# A nanobody against a Clostridium TIGR04540 family protein

The starting design is a nanobody (VHH) that sets all three CDR loops against a patch of helices and loops on its target, a TIGR04540 family protein from Clostridium.

Starting nanobody: EVKLVESGGGLVQPGGSLRLSCAASGSISSMFFMGWYRQTPGKQRDLVADILGSGNASYGDSVKGRFTISRDNTKNTVYLQMNSLKPEDTAVYYCYGKDSSLKKYWGQGTQVTVSS

Target: MISNIRTFYKSQADLGYALRKYIDDYFDNKIPDVELRENISKIVEENKDKVFKEGDITKKLQQILGKNRLKILISIVKDI

Predicted starting complex, target first:
Amino acid sequence: MISNIRTFYKSQADLGYALRKYIDDYFDNKIPDVELRENISKIVEENKDKVFKEGDITKKLQQILGKNRLKILISIVKDI
Amino acid sequence: EVKLVESGGGLVQPGGSLRLSCAASGSISSMFFMGWYRQTPGKQRDLVADILGSGNASYGDSVKGRFTISRDNTKNTVYLQMNSLKPEDTAVYYCYGKDSSLKKYWGQGTQVTVSS
């Protein structure tokens, strides 16, 4: 099996919707925790300028993800 | 380039309080979060508390309700108020940070000893 996830995103909106999809798949039990954490870690590492602004997660990403998904993202970023 | 410097450790009796400070000696305007880990004798480092640039804080279960973390972004300093200290809180406390480039920073540690 070739796991070919897209890791680079052109815009904050595209990034946000991609992260939202992965986290929703996790909520739906479609992917295990380890796979979620690995995928999101790779995505964050490749898009740092779209994830972070001045020591915080960008407002655009916070808006797209909402409170519950943002908690998941923050947890993963802390562990990278 | 960035260095984290802890202060405020020491010897205190059970039930006492201490306040730890962690100051960055350099630009950390992009720090995503800062916090504290501790290492007890014979064990691995454990998360004590961390705080995001937004002020959102998290605590380890064993310190919840007793410790309070705060962050002054204008001074690039993080504080840990430790109340109701117990002998099991005895450890070396390390300041920790991660910037927006995901680079990790550790202080050299400050000893906290809670003993009669």

Plausible as they may seem, all structures and binding effects here are computed, not measured. Numbering is sequential along each chain, not by an antibody scheme.

In CDR1, binder Phe32 lies against target Phe52, Ile57, Ile74 and Val77, and binder Phe33 against target Lys78. In CDR2, binder Asp50 forms a salt bridge with that lysine, while binder Leu52 meets target Ile74. In CDR3, binder Lys98 hydrogen-bonds to the backbone of target Val77, Lys78 and Ile80, and binder Lys104 to that of target Ile80. Binder Ser100 rests on target Phe52, and binder Leu102 nestles among target Glu45, Lys48, Phe52 and Ile80.

Each mutant is compared with the parent sequence, the best design so far. Below, residues belong to the binder unless marked as the target's.

## CDR1 and CDR2 beside the target's Gly55 loop

The mutant carrying p.Met31Leu and p.Ser54Asp comes out behind in the prediction. Before and after, position 31 only grazes target Gly55, and position 54 target Asp56. Phe32 gains contact with target Asp56, but placing a second carboxylate near that acid may be unfavorable.

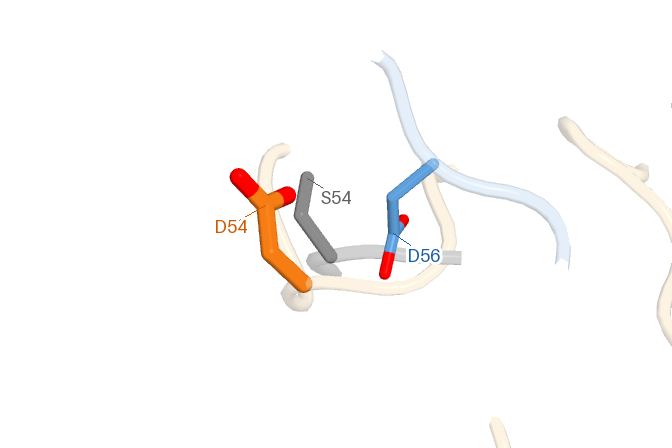
Mutation p.Ser54Asp is shown beside target Asp56, with the old side chain gray, the new one orange and the target blue. Here and below, any dashes link polar atoms that lie close in one sampled model; the description keeps to bonds found in a majority of the models.

Together, p.Ser29Leu and p.Leu52Phe are expected to reduce affinity. New hydrogen bonds form with target Gly55 and Asp56, and the added ring reaches target Lys78 as well as Ile74. However, Phe32 leaves target Ile57 and Ile74, and Lys104 loses its hydrogen bond, losses that may outweigh the gains.

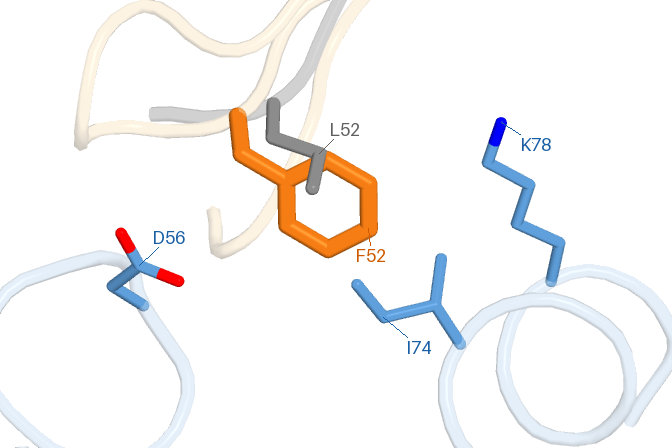
Mutation p.Leu52Phe appears with target Asp56, Ile74 and Lys78.

With p.Ser54Gln and p.Tyr96Leu, the nanobody is less likely to bind, by the model. The Gln54 backbone bonds to target Asp56, while position 96 in CDR3 gives up a faint contact with target Lys78. Perhaps more importantly, Phe32 again leaves target Ile57 and Ile74, and Lys98 loses its bond to target Val77.

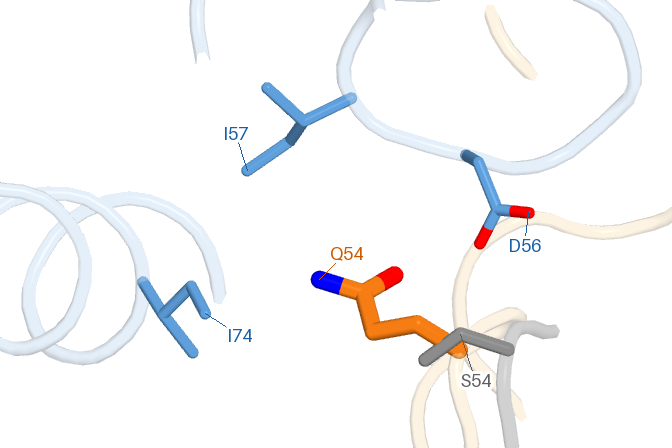
Mutation p.Ser54Gln is drawn with target Asp56, Ile57 and Ile74.

The pair p.Phe33Leu and p.Gly53Val comes out ahead in the prediction. Leu33 preserves the contact with target Lys78, and Val53 settles against target Asp56, where glycine merely brushed target Gly55. This added surface may compensate for Phe32 losing target Ile74 and Lys104 losing its bond, though neither mutation is tested alone. Both enter the parent sequence.

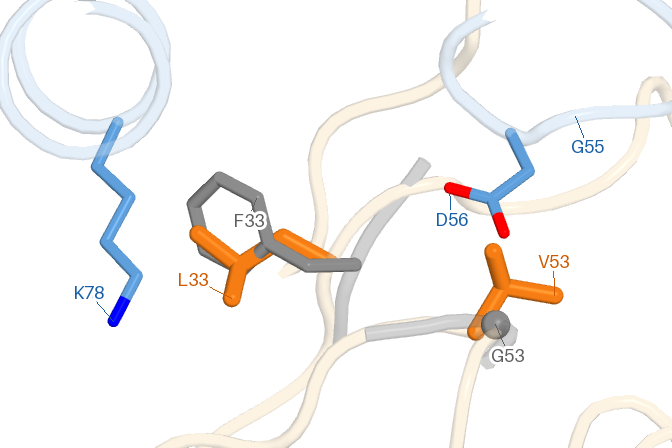
Mutations p.Phe33Leu and p.Gly53Val appear with target Gly55, Asp56 and Lys78.

## The surface around target Phe52

Combining p.Ser30Thr and p.Ser100Thr is expected to enhance affinity, and both are kept. Each adds a methyl group while retaining a hydroxyl. Thr100 holds serine's contact with target Phe52 and extends to target Gly55. Position 30, formerly skimming target Glu54 and Gly55, here skims only the latter. Closer packing at position 100 is a possible explanation, but the two effects cannot be separated.

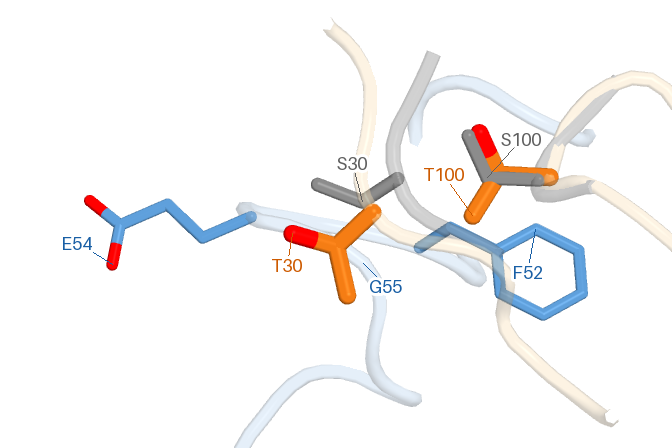
Mutations p.Ser100Thr and p.Ser30Thr are shown with target Phe52, Glu54 and Gly55.

On its own, p.Phe32Trp makes the nanobody more likely to bind, by the model. In the parent sequence, phenylalanine contacts target Phe52, Ile57 and Val77. Tryptophan keeps these, adds target Asp56, Ile74 and Lys78, and hydrogen-bonds to that aspartate. A broad indole with an NH donor seems well suited to a hydrophobic patch with an acidic edge. Trp32 joins the parent sequence.

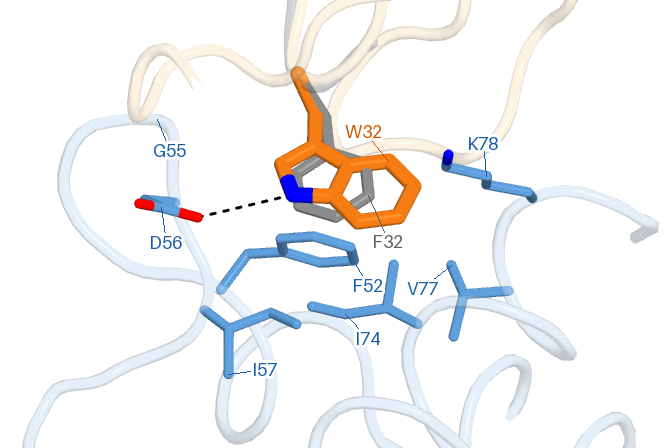
Mutation p.Phe32Trp is drawn among target Phe52, Asp56, Ile57, Ile74, Val77 and Lys78.

## Target Lys78 and the C-terminal backbone

The mutant with p.Tyr96Asp and p.Lys98Arg falls far behind in the prediction. Asp96 lacks tyrosine's light contact with target Lys78. Arg98 still bonds to the backbone of target Val77 and Lys78, but no longer Ile80. Hydrogen bonds from Trp32 to target Asp56 and from Ser58 to target Lys78 also disappear. Lysine's compact ammonium group may fit the carbonyls at this helix end better, although the new acid could also be responsible.

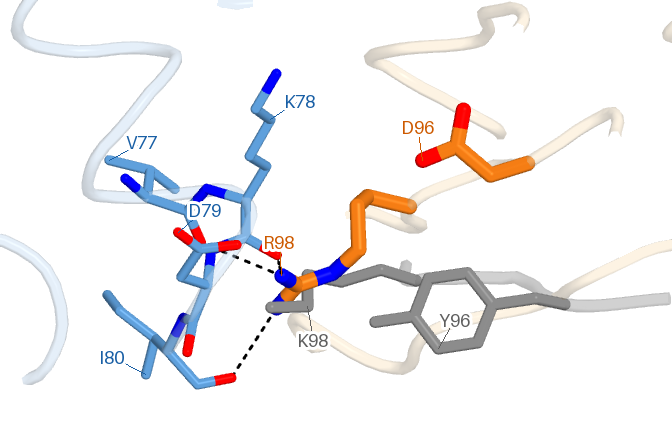
Mutations p.Lys98Arg and p.Tyr96Asp appear with target Val77, Lys78, Asp79 and Ile80.

The single mutation p.Asp50Leu is expected to reduce affinity. The salt bridge to target Lys78 gives way to glancing contacts with target Ile74 and Lys78, and Trp32 loses target Asp56 and Ile74. New contacts from Tyr96 and Lys98 do not make up the difference, suggesting that the target lysine is best met by a negative charge here.

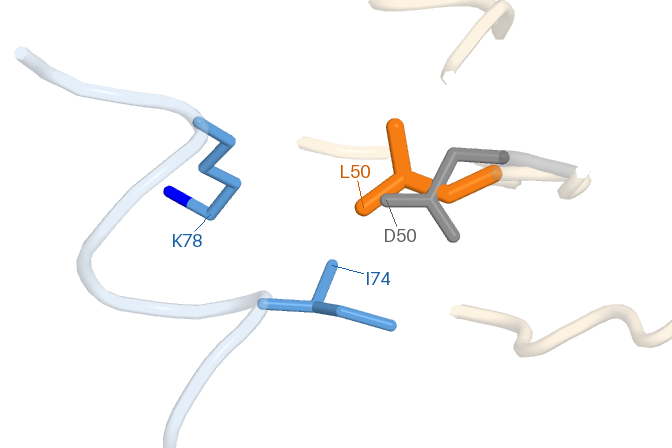
Mutation p.Asp50Leu is shown with target Ile74 and Lys78, the old binder overlaid on the new pose.

## The target's Lys48 helix and the interface rim

By the model, a mutant bearing p.Thr30Arg and p.Leu102Phe is less likely to bind. Thr30 rests on target Gly55 in the current parent sequence, whereas arginine only brushes that loop. Phe102 retains leucine's partners and adds target Val44 and Val77, yet Trp32 loses target Asp56 and Ile74. Extra bulk at one site may disturb the fit at another.

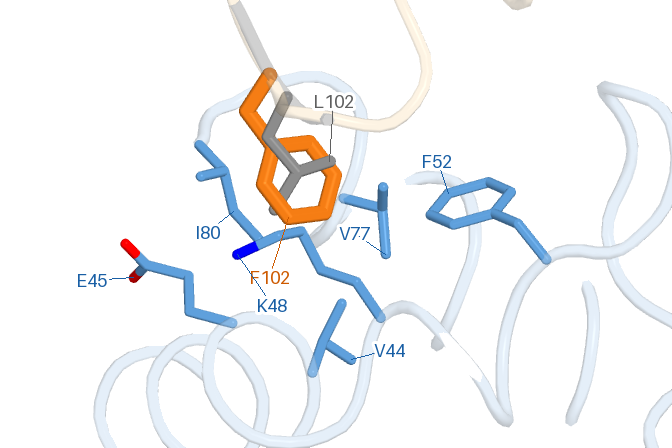
Mutation p.Leu102Phe is drawn among target Val44, Glu45, Lys48, Phe52, Val77 and Ile80.

Next door, p.Ser101Phe comes out about level in the prediction and is not retained. The ring, like serine, makes only marginal contact with target Lys48.

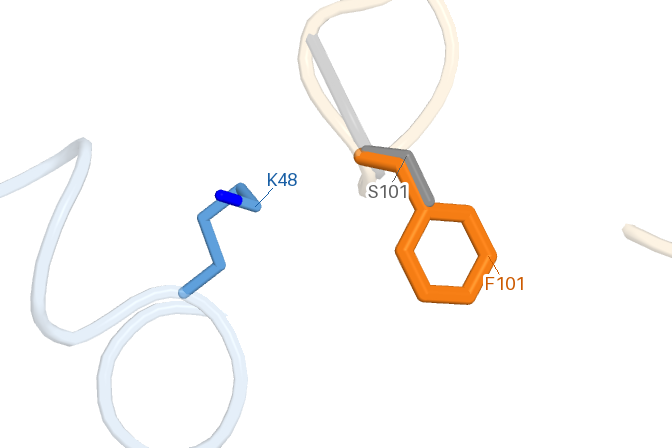
Mutation p.Ser101Phe appears beside target Lys48.

With p.Ser101Ala, expected affinity is essentially unchanged, so serine stays. Alanine also just grazes target Lys48, suggesting that the hydroxyl contributes little.

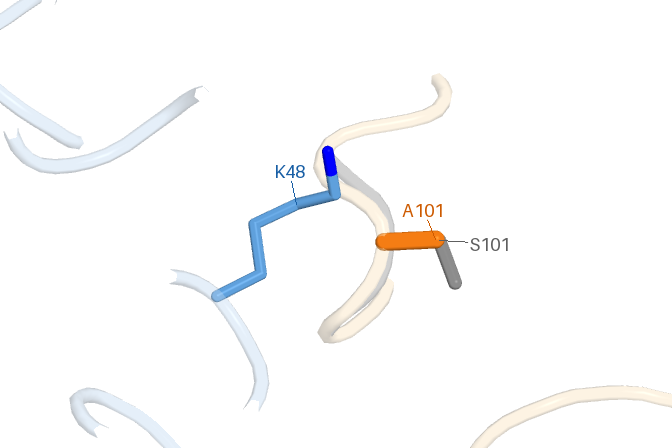
Mutation p.Ser101Ala is shown near target Lys48.

Introducing p.Leu33Ile and p.Leu102Ile is expected to reduce affinity. Position 33 still meets target Lys78, but position 102 loses target Glu45, and Trp32 no longer lies snugly against target Asp56. Since leucine and isoleucine are isomers, branching near the backbone probably fits less well at one or both sites.

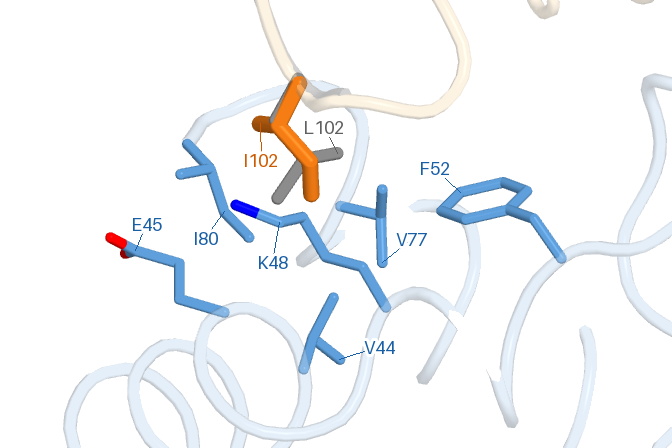
Mutation p.Leu102Ile appears among target Val44, Glu45, Lys48, Phe52, Val77 and Ile80.

The mutant combining p.Ser101Asp and p.Lys104Arg is about as likely to bind as the parent sequence, by the model. Faint contacts become hydrogen bonds, from the Asp101 backbone to target Lys48 and from Arg104 to the backbone of target Asp79 and Ile80. Meanwhile Lys98 loses its bonds to target Val77 and Lys78, so gains and losses may cancel. Neither mutation is kept.

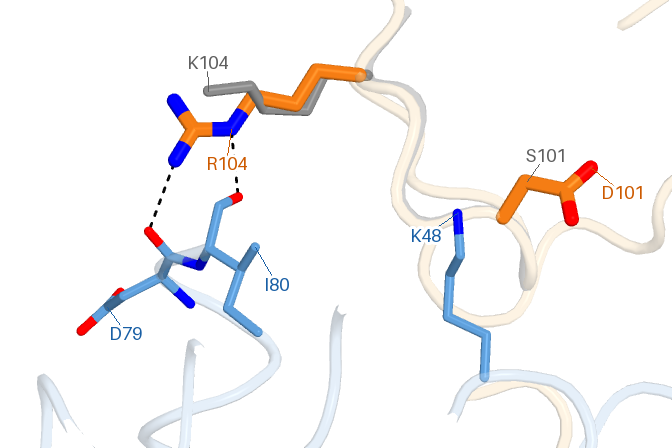
Mutations p.Lys104Arg and p.Ser101Asp are drawn with target Lys48, Asp79 and Ile80.

On the CDR1 rim, p.Thr30His roughly ties with the parent sequence in the prediction. Histidine lies against target Glu54 as well as threonine's partner, target Gly55, without evident benefit. Threonine remains.

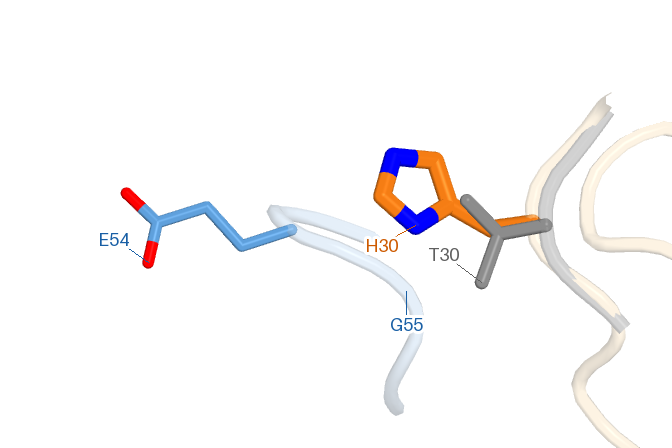
Mutation p.Thr30His is shown with target Glu54 and Gly55.

Little change in affinity is expected from p.Ala57Thr with p.Ser101Asp, and neither is carried forward. Position 57 in CDR2 has no lasting target contact in either form, and Asp101 here only skims target Lys48, as serine does.

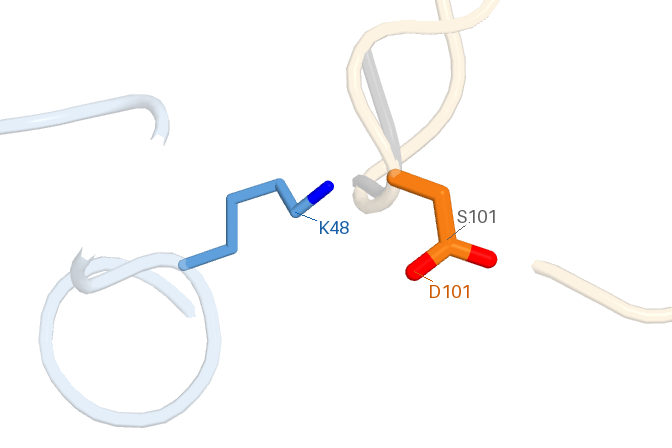
Mutation p.Ser101Asp appears near target Lys48.

## CDR1 and CDR3 around target Phe52 and Ile80

With p.Trp32Met and p.Lys98Tyr, the nanobody is far less likely to bind, by the model. No reliable pose emerges, so new contacts cannot explain the result. Giving up both the indole's broad packing and the lysine's bonds to the target backbone plausibly removes two anchors at once.

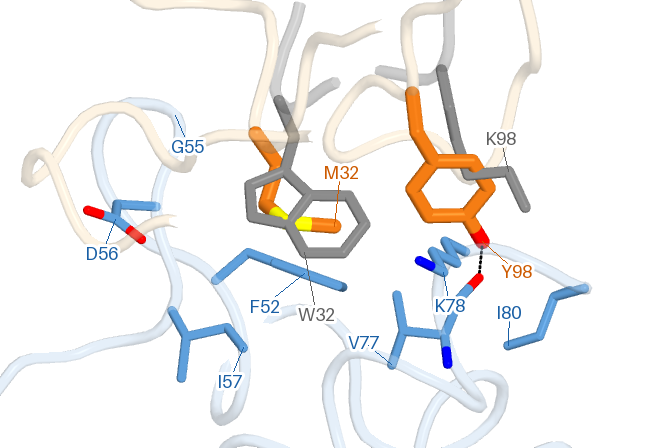
Mutations p.Trp32Met and p.Lys98Tyr are drawn with target Phe52, Asp56, Ile57, Val77, Lys78 and Ile80.

The pair p.Ser101Gln and p.Leu102Arg is expected to reduce affinity greatly. This mutant cannot be placed on the target with confidence either. Because position 101 tolerates varied substitutions, suspicion falls on Arg102, which would bring a positive charge to leucine's place beside target Phe52, Ile80 and the like-charged Lys48.

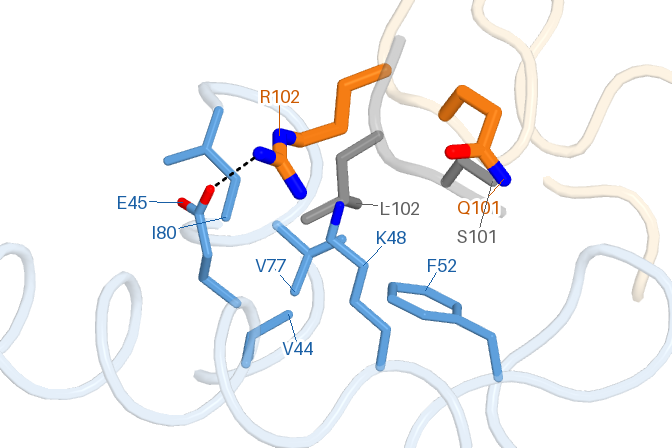
Mutations p.Leu102Arg and p.Ser101Gln appear with target Val44, Glu45, Lys48, Phe52, Val77 and Ile80.

## The interface as a whole

The best design carries p.Ser30Thr, p.Phe32Trp, p.Phe33Leu, p.Gly53Val and p.Ser100Thr. It comes out far ahead of the starting nanobody in the prediction, with a confidently modelled interface.

Final nanobody: EVKLVESGGGLVQPGGSLRLSCAASGSISTMWLMGWYRQTPGKQRDLVADILVSGNASYGDSVKGRFTISRDNTKNTVYLQMNSLKPEDTAVYYCYGKDTSLKKYWGQGTQVTVSS

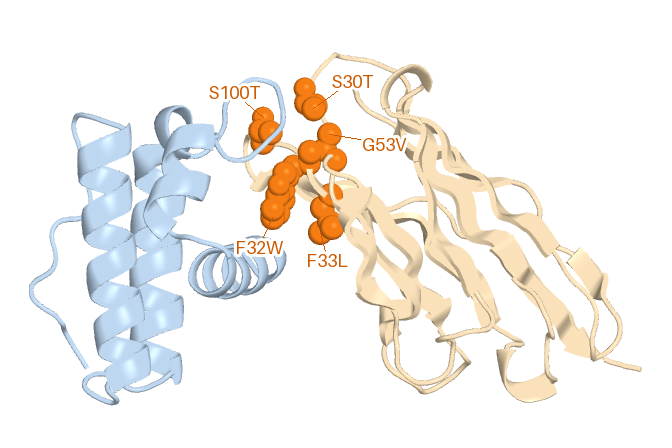
The final complex shows the target in pale blue and the binder in pale orange, with side chains that differ from the start as orange spheres.

The predictions favor tryptophan at binder position 32, spanning the target's hydrophobic patch and bonding to target Asp56, and an acid at 50 to pair with target Lys78. Single mutations support both. Paired mutations suggest keeping lysine at 98 for the target's C-terminal backbone and leucine at 102 beside target Phe52. Around these, the favored design packs with modest side chains at Thr30, Leu33, Leu52, Val53 and Thr100, while Ser58 bonds to target Lys78. Position 101 accepts small, aromatic or acidic residues.

The predictions discourage removing the charge at 50 and, less certainly, replacing Lys98 or Ser54 or putting a charged, aromatic or beta-branched residue at 102. Added contacts bring no predicted gain in mutants that also loosen the hold of Trp32 or Lys98.